# Mutating a nanobody against a Legionella Fe(2+)-trafficking protein

The target was the probable Fe(2+)-trafficking protein of Legionella pneumophila.

Target sequence: MSRTVFCCKLKQEAEGLEKQPFPGELGKKVFNEVSKQAWNMWLSHQTMLINEYRLNLIEARAREFLKEEMQKYFFGEGSDKPSGYKEIK

Starting nanobody, numbered sequentially along the chain: ELQLVESGGGLVQAGGSLTVSCAASGFTVDDYLMGWSRQAPGKERELVAYITFSGIIKYEDTVKGRFTISRDNAKNTLYLQMNSLKPEDTAMYYCARADDENDGELYWGQGTQVTVSG

This is the structural model for those sequences.
Amino acid sequence: MSRTVFCCKLKQEAEGLEKQPFPGELGKKVFNEVSKQAWNMWLSHQTMLINEYRLNLIEARAREFLKEEMQKYFFGEGSDKPSGYKEIK
Amino acid sequence: ELQLVESGGGLVQAGGSLTVSCAASGFTVDDYLMGWSRQAPGKERELVAYITFSGIIKYEDTVKGRFTISRDNAKNTLYLQMNSLKPEDTAMYYCARADDENDGELYWGQGTQVTVSG
């Protein structure tokens, strides 16, 4: 079965993943918004990050780091920037 | 219900080979980081190998080149093929699964004993 998604990374319609790649809300978002091509690009980027930072993925902190990098890679950094400078005051 | 059931342990002579298996239920082995750890008497549990949901594999240095981790999605099973076994490989071997939805804790099986004589 071939499905099409509007890929947020490629900014175009493209072949989607055949199933949710991992469980949870991020996995659902990737399934709905990321193409197979963009997913493969991420896998290559992930390997670079693991090697650059010498990550040991048995450690929860390392897996959390990769999850955060995945969110940036596909969806940008955006939503956590402090928009409430004035509210702190 | 999540279950991890190891099997395939036994007694083997040094230089021999053995495959241990971890049958999983309640989840799909492809979806998670899974791995093998071992614990010898009087020692702490140590990582042997892991495989991530995306297929990245890491081995402890002392087993690299001798052990192979793999999975079979049709049987929902994780494997550890152990070749060129040494007496120091004697340990209880445990299957593990990561749970990043729950503070990154590991779920463990009950273990299967591997004893290498000679």
């Amino acid at each position: 079965m071939s499905r099409t998604v509007f890929c947020c990374k490629l900014k175009q319609e493209a072949e989607g993943l055949e199933k949710q790649p991992f469980p949870g809300e991020l996995g659902k978002k990737v399934f709905n918004e990321v193409s197979k091509q963009a997913w493969n690009m991420w896998l290559s980027h992930q390997t670079m990050l693991i090697n650059e930072y010498r990550l040991n993925l048995i450690e929860a902190r390392a897996r959390e780091f990769l999850k955060e990098e995945m969110q940036k890679y596909f969806f940008g950094e955006g939503s956590d920037k402090p928009s409430g400078y004035k509210e702190i005051k | 219900e999540l279950q991890l059931v190891e099997s395939g342990g036994g007694l083997v002579q040094a230089g021999g080979s053995l495959t241990v298996s971890c049958a999983a239920s309640g989840f799909t082995v492809d979806d998670y980081l899974m791995g093998w750890s071992r614990q010898a008497p009087g020692k702490e549990r140590e990582l042997v190998a892991y495989i991530t949901f995306s297929g990245i594999i890491k081995y402890e240095d002392t087993v690299k080149g001798r052990f192979t981790i793999s999975r079979d999605n049709a049987k929902n099973t994780l494997y550890l093929q152990m070749n060129s076994l040494k007496p120091e490989d004697t340990a209880m071997y445990y299957c593990a699964r990561a749970d990043d939805e729950n503070d990154g804790e590991l779920y463990w099986g009950q273990g299967t004993q591997v004893t290498v004589s000679g």

All structures and binding outcomes here were computed, not measured.

1. For the variant with F to L at position 53, binding to the target was predicted to be worse. In the starting design, this CDR2 ring rested against target F22 and W39. The mutant could not be placed reliably, but leucine plausibly offered those aromatic residues too little flat surface. The starting design remained the current lead.

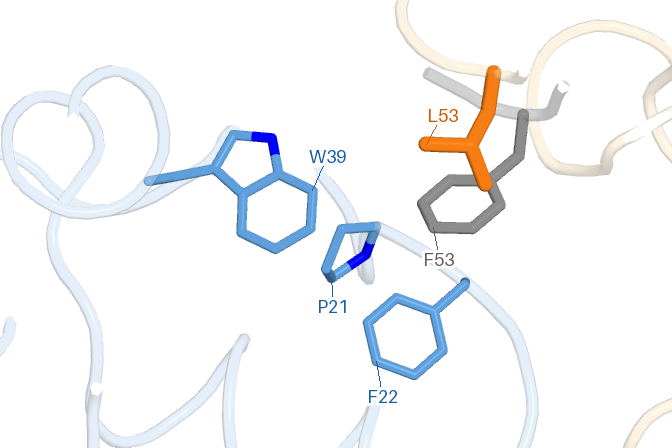
F to L at position 53, with the old side chain gray, the new one orange, and target P21, F22 and W39 blue. Only one of the repeated predictions is pictured each time, with dashes for its possible hydrogen bonds; some don't hold up in repeat predictions, and the text doesn't count them.

2. This mutant carried V to I at position 29 and I to L at position 56; predicted binding was preserved. Position 29, in CDR1, made no steady contact either way. In CDR2, I56 had leaned on target Q46 and I50, whereas L56 only grazed target I50 and L57. Binder D31 lost target P23, while binder D30 gained a salt bridge to target K19, perhaps compensating. Neither mutation was kept.

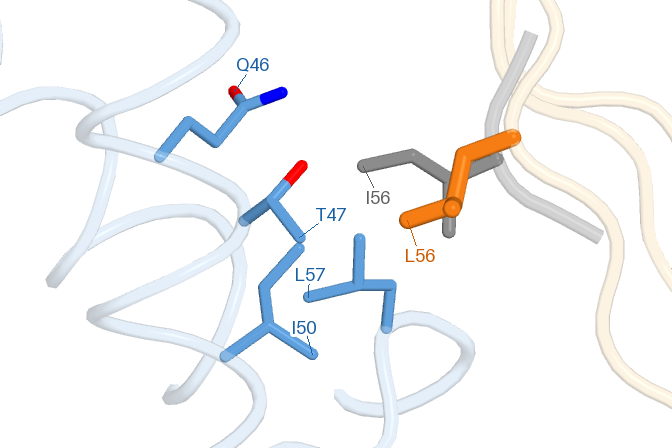
I to L at position 56, with target Q46, T47, I50 and L57.

3. When D to P at position 31 and S to Y at position 54 were applied, binding was expected to go down. Binder D31 had touched target P23, and binder S54 had brushed target L43 and Q46. No trustworthy pose emerged, and the pair was dropped. Proline may have constrained CDR1, or tyrosine may have crowded the target helix.

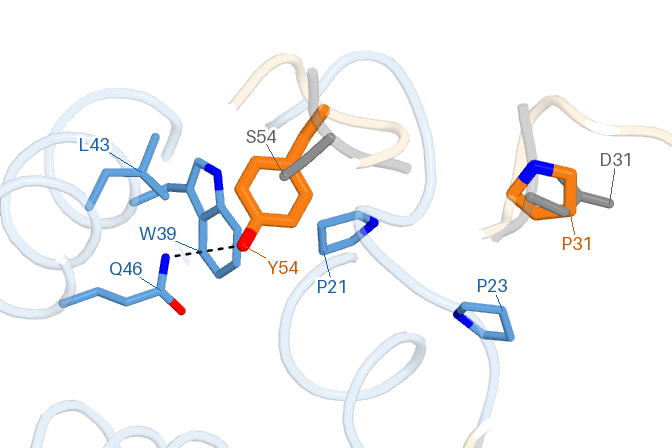
S to Y at position 54 and D to P at position 31, with the old binder overlaid on the new pose and target P21, P23, W39, L43 and Q46.

4. The variant with D to W at position 31 and D to Y at position 103, modelled with the target, was seemingly a weaker binder. Large aromatics replaced small acids, one against target P23 and the other, in CDR3, just reaching target A60. Added bulk or lost charge could have mattered, but the new contacts were uncertain. The current lead stood.

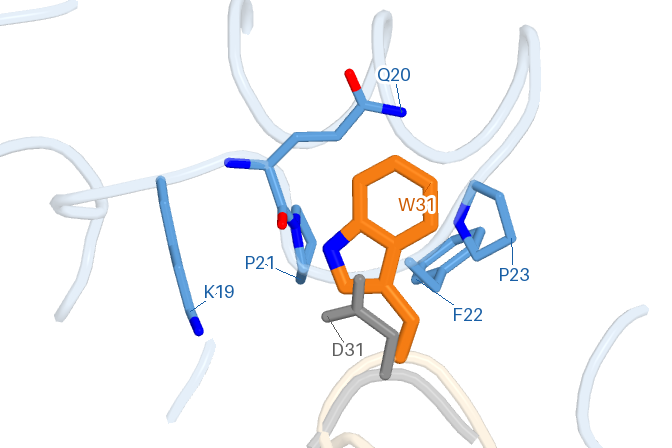
D to W at position 31, with target K19 through P23.

5. Y to M at position 50 and I to V at position 56: predicted binding deteriorated sharply versus the current lead. Binder Y50 had both pressed against target L57 and hydrogen-bonded to its backbone. Methionine lacks tyrosine's ring and hydroxyl, and valine has less reach toward target Q46 and I50. Without a dependable pose, either loss remained a possible cause. Both mutations were discarded.

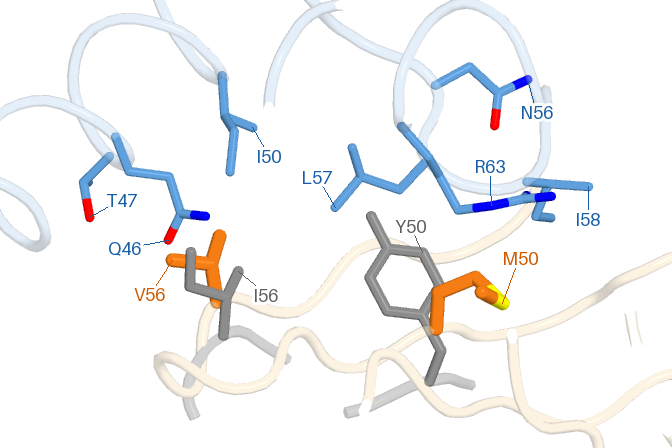
Y to M at position 50 and I to V at position 56, with target residues including Q46, I50, L57 and I58.

6. For the variant with I to F at position 56 and D to E at position 100, the interface was predicted to bind about as well as before. Binder F56 kept target I50 but lost target Q46. In CDR3, E100 retained the salt bridge to target R63 without aspartate's additional packing, and binder D30 paired with target K19. These trades apparently balanced, and the current lead stayed.

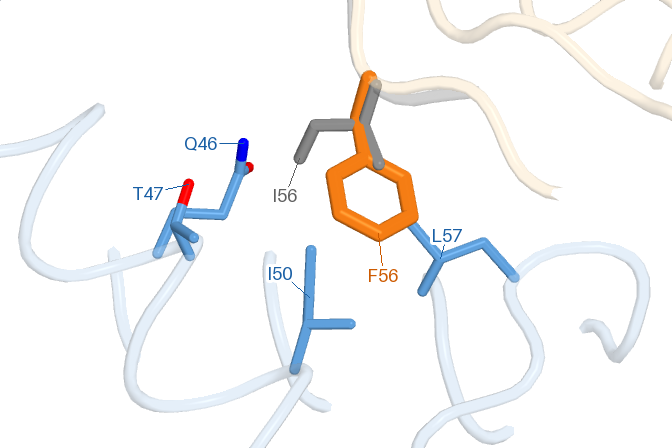
I to F at position 56, with target Q46, T47, I50 and L57.

7. This mutant combined D to F at position 31 with D to E at position 100; predicted binding diminished. Binder F31 still met target P23, binder E100 still paired with target R63, and binder D30 gained target K19, so the contacts did not explain the decline. Since mutant 6 had tolerated E100, suspicion fell on F31, though it was not tested alone. Neither mutation was retained.

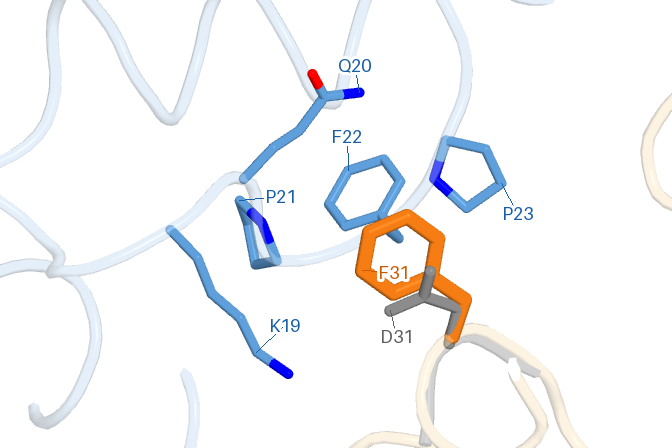
D to F at position 31, with target K19 through P23.

8. With S to D at position 54 and E to K at position 105 applied, binding was expected to go up. Where serine had only skimmed the target helix, binder D54 settled against target L43 and hydrogen-bonded to target Q46, whose amide can donate to a carboxylate. Binder F53 also gained target P21. Position 105, in CDR3, made no lasting contact either way, so D54 was the likelier contributor, although the two were never separated. This mutant became the current lead.

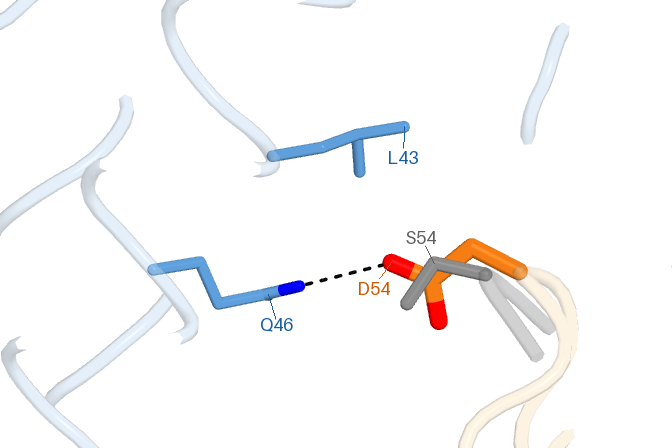
S to D at position 54, with target L43 and Q46.

9. The variant with D to E at position 31, modelled in the complex, seemed no different as a binder. In the current lead, D31 both touched target P23 and formed a salt bridge with target K19; the longer glutamate kept only the former. Binder L33 gained target I58 and R63, and binder I56 gained target I50, while binder A98 lost target R63. The gains may have offset the losses, and D31 was retained.

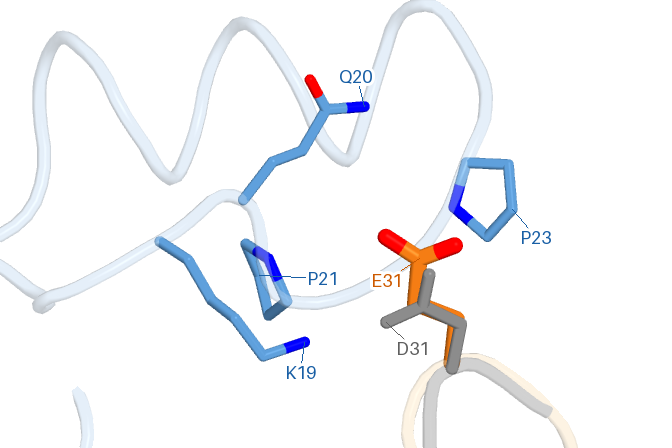
D to E at position 31, with target K19, Q20, P21 and P23.

10. A to E at position 98 and G to Y at position 104: predicted binding fell far below that of the current lead. Both original CDR3 residues had engaged target R63, A98 through packing and G104 through a backbone hydrogen bond. An acid near arginine might look attractive, but larger side chains may have prevented this close approach. The mutant found no convincing placement and was set aside.

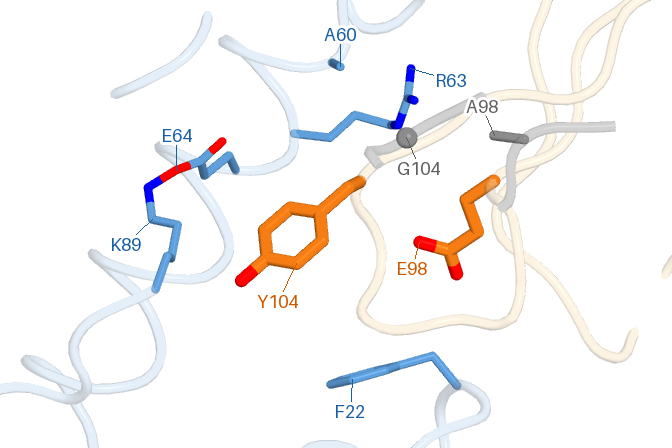
G to Y at position 104 and A to E at position 98, with target residues including A60, R63 and E64.

11. For the variant with Y to L at position 32, the interface was predicted to bind slightly better. Binder Y32 had lain against target P23, whereas L32 had no steady partner. Elsewhere, binder L33, Y50 and I56 gained target R63, I58 and L57, respectively, while binder A98 lost target R63. The smaller CDR1 residue perhaps let the binder sit a little differently. L32 joined the current lead.

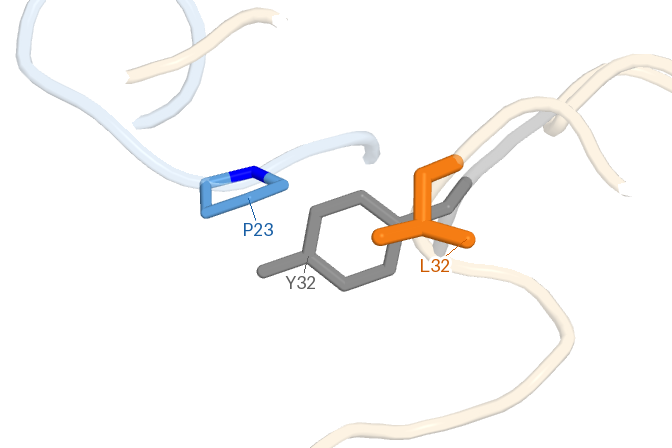
Y to L at position 32, with target P23.

12. This mutant carried F to L at position 53 and D to P at position 103; predicted binding was greatly diminished. Binder F53 had covered target P21, F22 and W39, while binder D103 had no stable contact. The new pose was unreliable. Losing the ring echoed mutant 1, and proline may also have distorted CDR3. Neither mutation was kept.

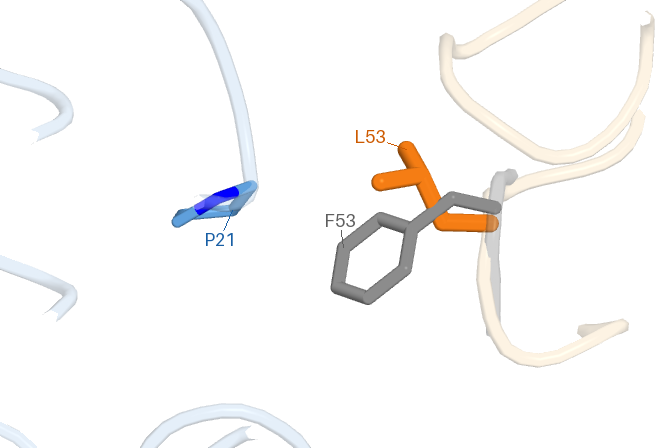
F to L at position 53, with the old binder overlaid on the new pose and target P21.

13. When E to Y at position 101 was applied, binding was expected to drop steeply. In the current lead, this CDR3 glutamate rested on target P23. That contact hardly explained so large an effect, and the mutant's own contacts could not be trusted. The position may have needed glutamate's charge or flexibility, and E101 stayed.

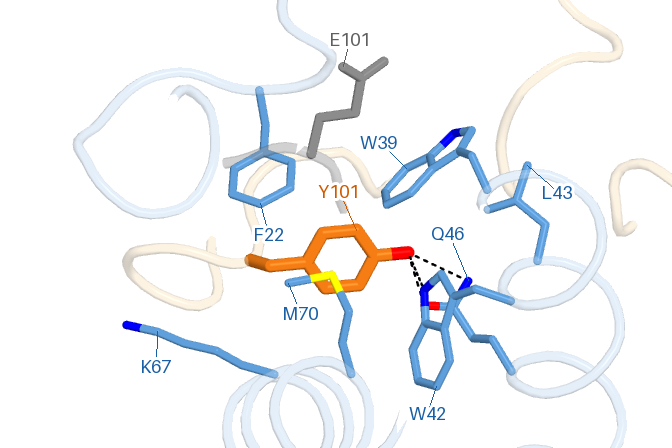
E to Y at position 101, with the old binder overlaid on the new pose and target residues including F22, W39, W42 and L43.

14. The variant with F to L at position 53 and L to V at position 106, modelled with the target, was seemingly a far weaker binder. Binder L53 held target F22 but lost P21 and W39, supporting the idea that leucine could not span this patch. In CDR3, V106 still met target I58. Binder D30 and D31 lost their salt bridges to target K19, and D31 also left target P23, although binder A98 regained target R63. Valine's share was unresolved, and the current lead stood.

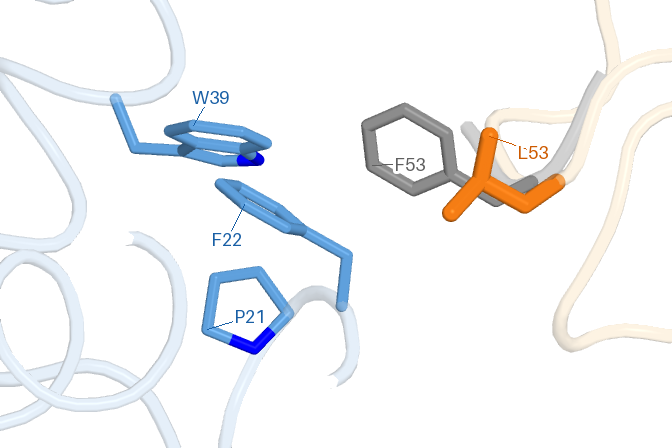
F to L at position 53, with target P21, F22 and W39.

15. D to E at position 30 and Y to K at position 50: predicted binding deteriorated greatly versus the current lead. Binder D30 had paired with target K19, while binder Y50 had covered target L57 and I58 and hydrogen-bonded to the L57 backbone. Charged lysine probably suited that hydrophobic surface poorly, but the pose was uncertain and E30 could also have contributed. Both were dropped.

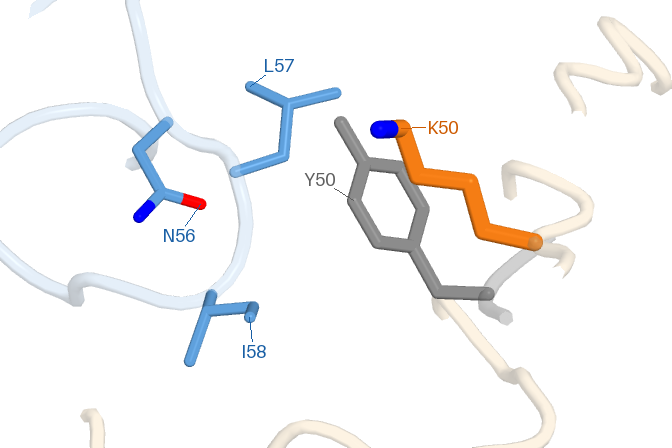
Y to K at position 50, with target N56, L57 and I58.

16. For the variant with V to I at position 29 and T to S at position 52, the interface was predicted to bind better. Position 29 again made no steady contact. In CDR2, T52 had pressed on target L57, which S52 only brushed, yet binder I56 regained target Q46 and I50. Removing a methyl group may have let CDR2 settle against the helix, though an indirect effect of I29 remained possible. Both mutations entered the current lead.

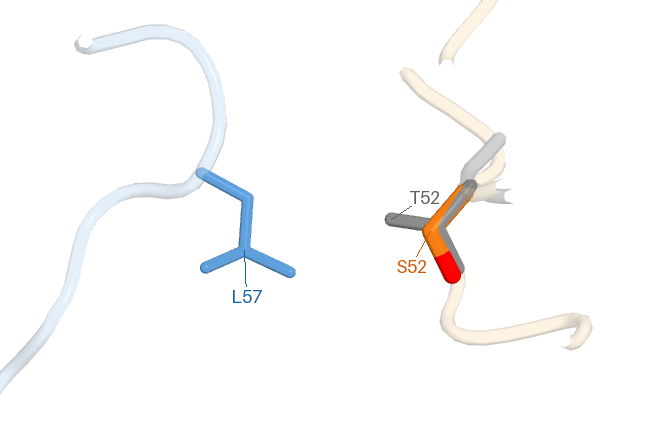
T to S at position 52, with target L57.

17. This mutant combined F to W at position 53 with D to A at position 54; predicted binding was greatly reduced. Tryptophan may have been too large for phenylalanine's place against target P21, F22 and W39. Alanine could not reproduce the side-chain hydrogen bond to target Q46 and offered less to target L43. No reliable pose distinguished these explanations, and neither mutation was kept.

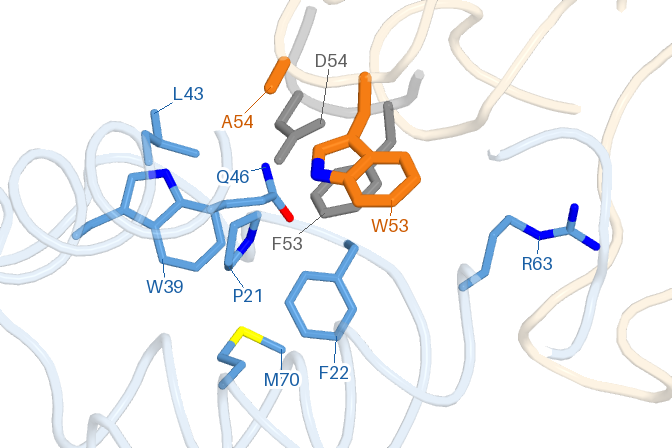
F to W at position 53 and D to A at position 54, with target residues including P21, F22, W39, L43 and Q46.

The best design overall was mutant 16, which carried V to I at position 29, Y to L at position 32, T to S at position 52, S to D at position 54 and E to K at position 105. It was predicted to bind far better than the start, with moderate confidence in its modelled interface.

Final sequence: ELQLVESGGGLVQAGGSLTVSCAASGFTIDDLLMGWSRQAPGKERELVAYISFDGIIKYEDTVKGRFTISRDNAKNTLYLQMNSLKPEDTAMYYCARADDENDGKLYWGQGTQVTVSG

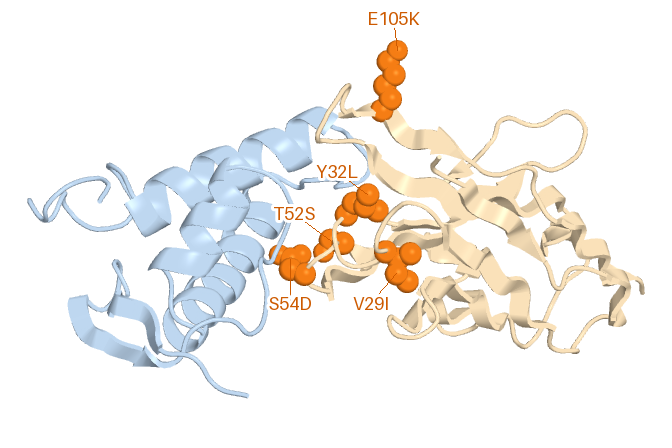
The final complex, with the target pale blue, the binder pale orange and side chains that differ from the start as orange spheres.

Against this target, the predictions favored two aromatic anchors on the binder: F53 across target P21, F22 and W39, and Y50 on target L57 and I58, with its hydrogen bond to the target backbone. Binder L33, L47, I56 and L106 added hydrophobic contact around target I50, L57 and I58. Acidic binder residues complemented these, with D30 and D31 at target K19, D54 at target Q46, D100 at target R63 and E101 beside target P23. Smaller side chains at binder positions 32 and 52 accompanied better predicted binding despite making less contact themselves.

The predictions disfavored leucine at binder position 53 and tyrosine at 101. Less certainly, because the evidence came from paired mutations, they also argued against replacing Y50, enlarging F53, trimming D54 to alanine, placing proline or aromatics at 31 or 103, and adding bulk at 98 and 104, where small binder residues lay close to target R63.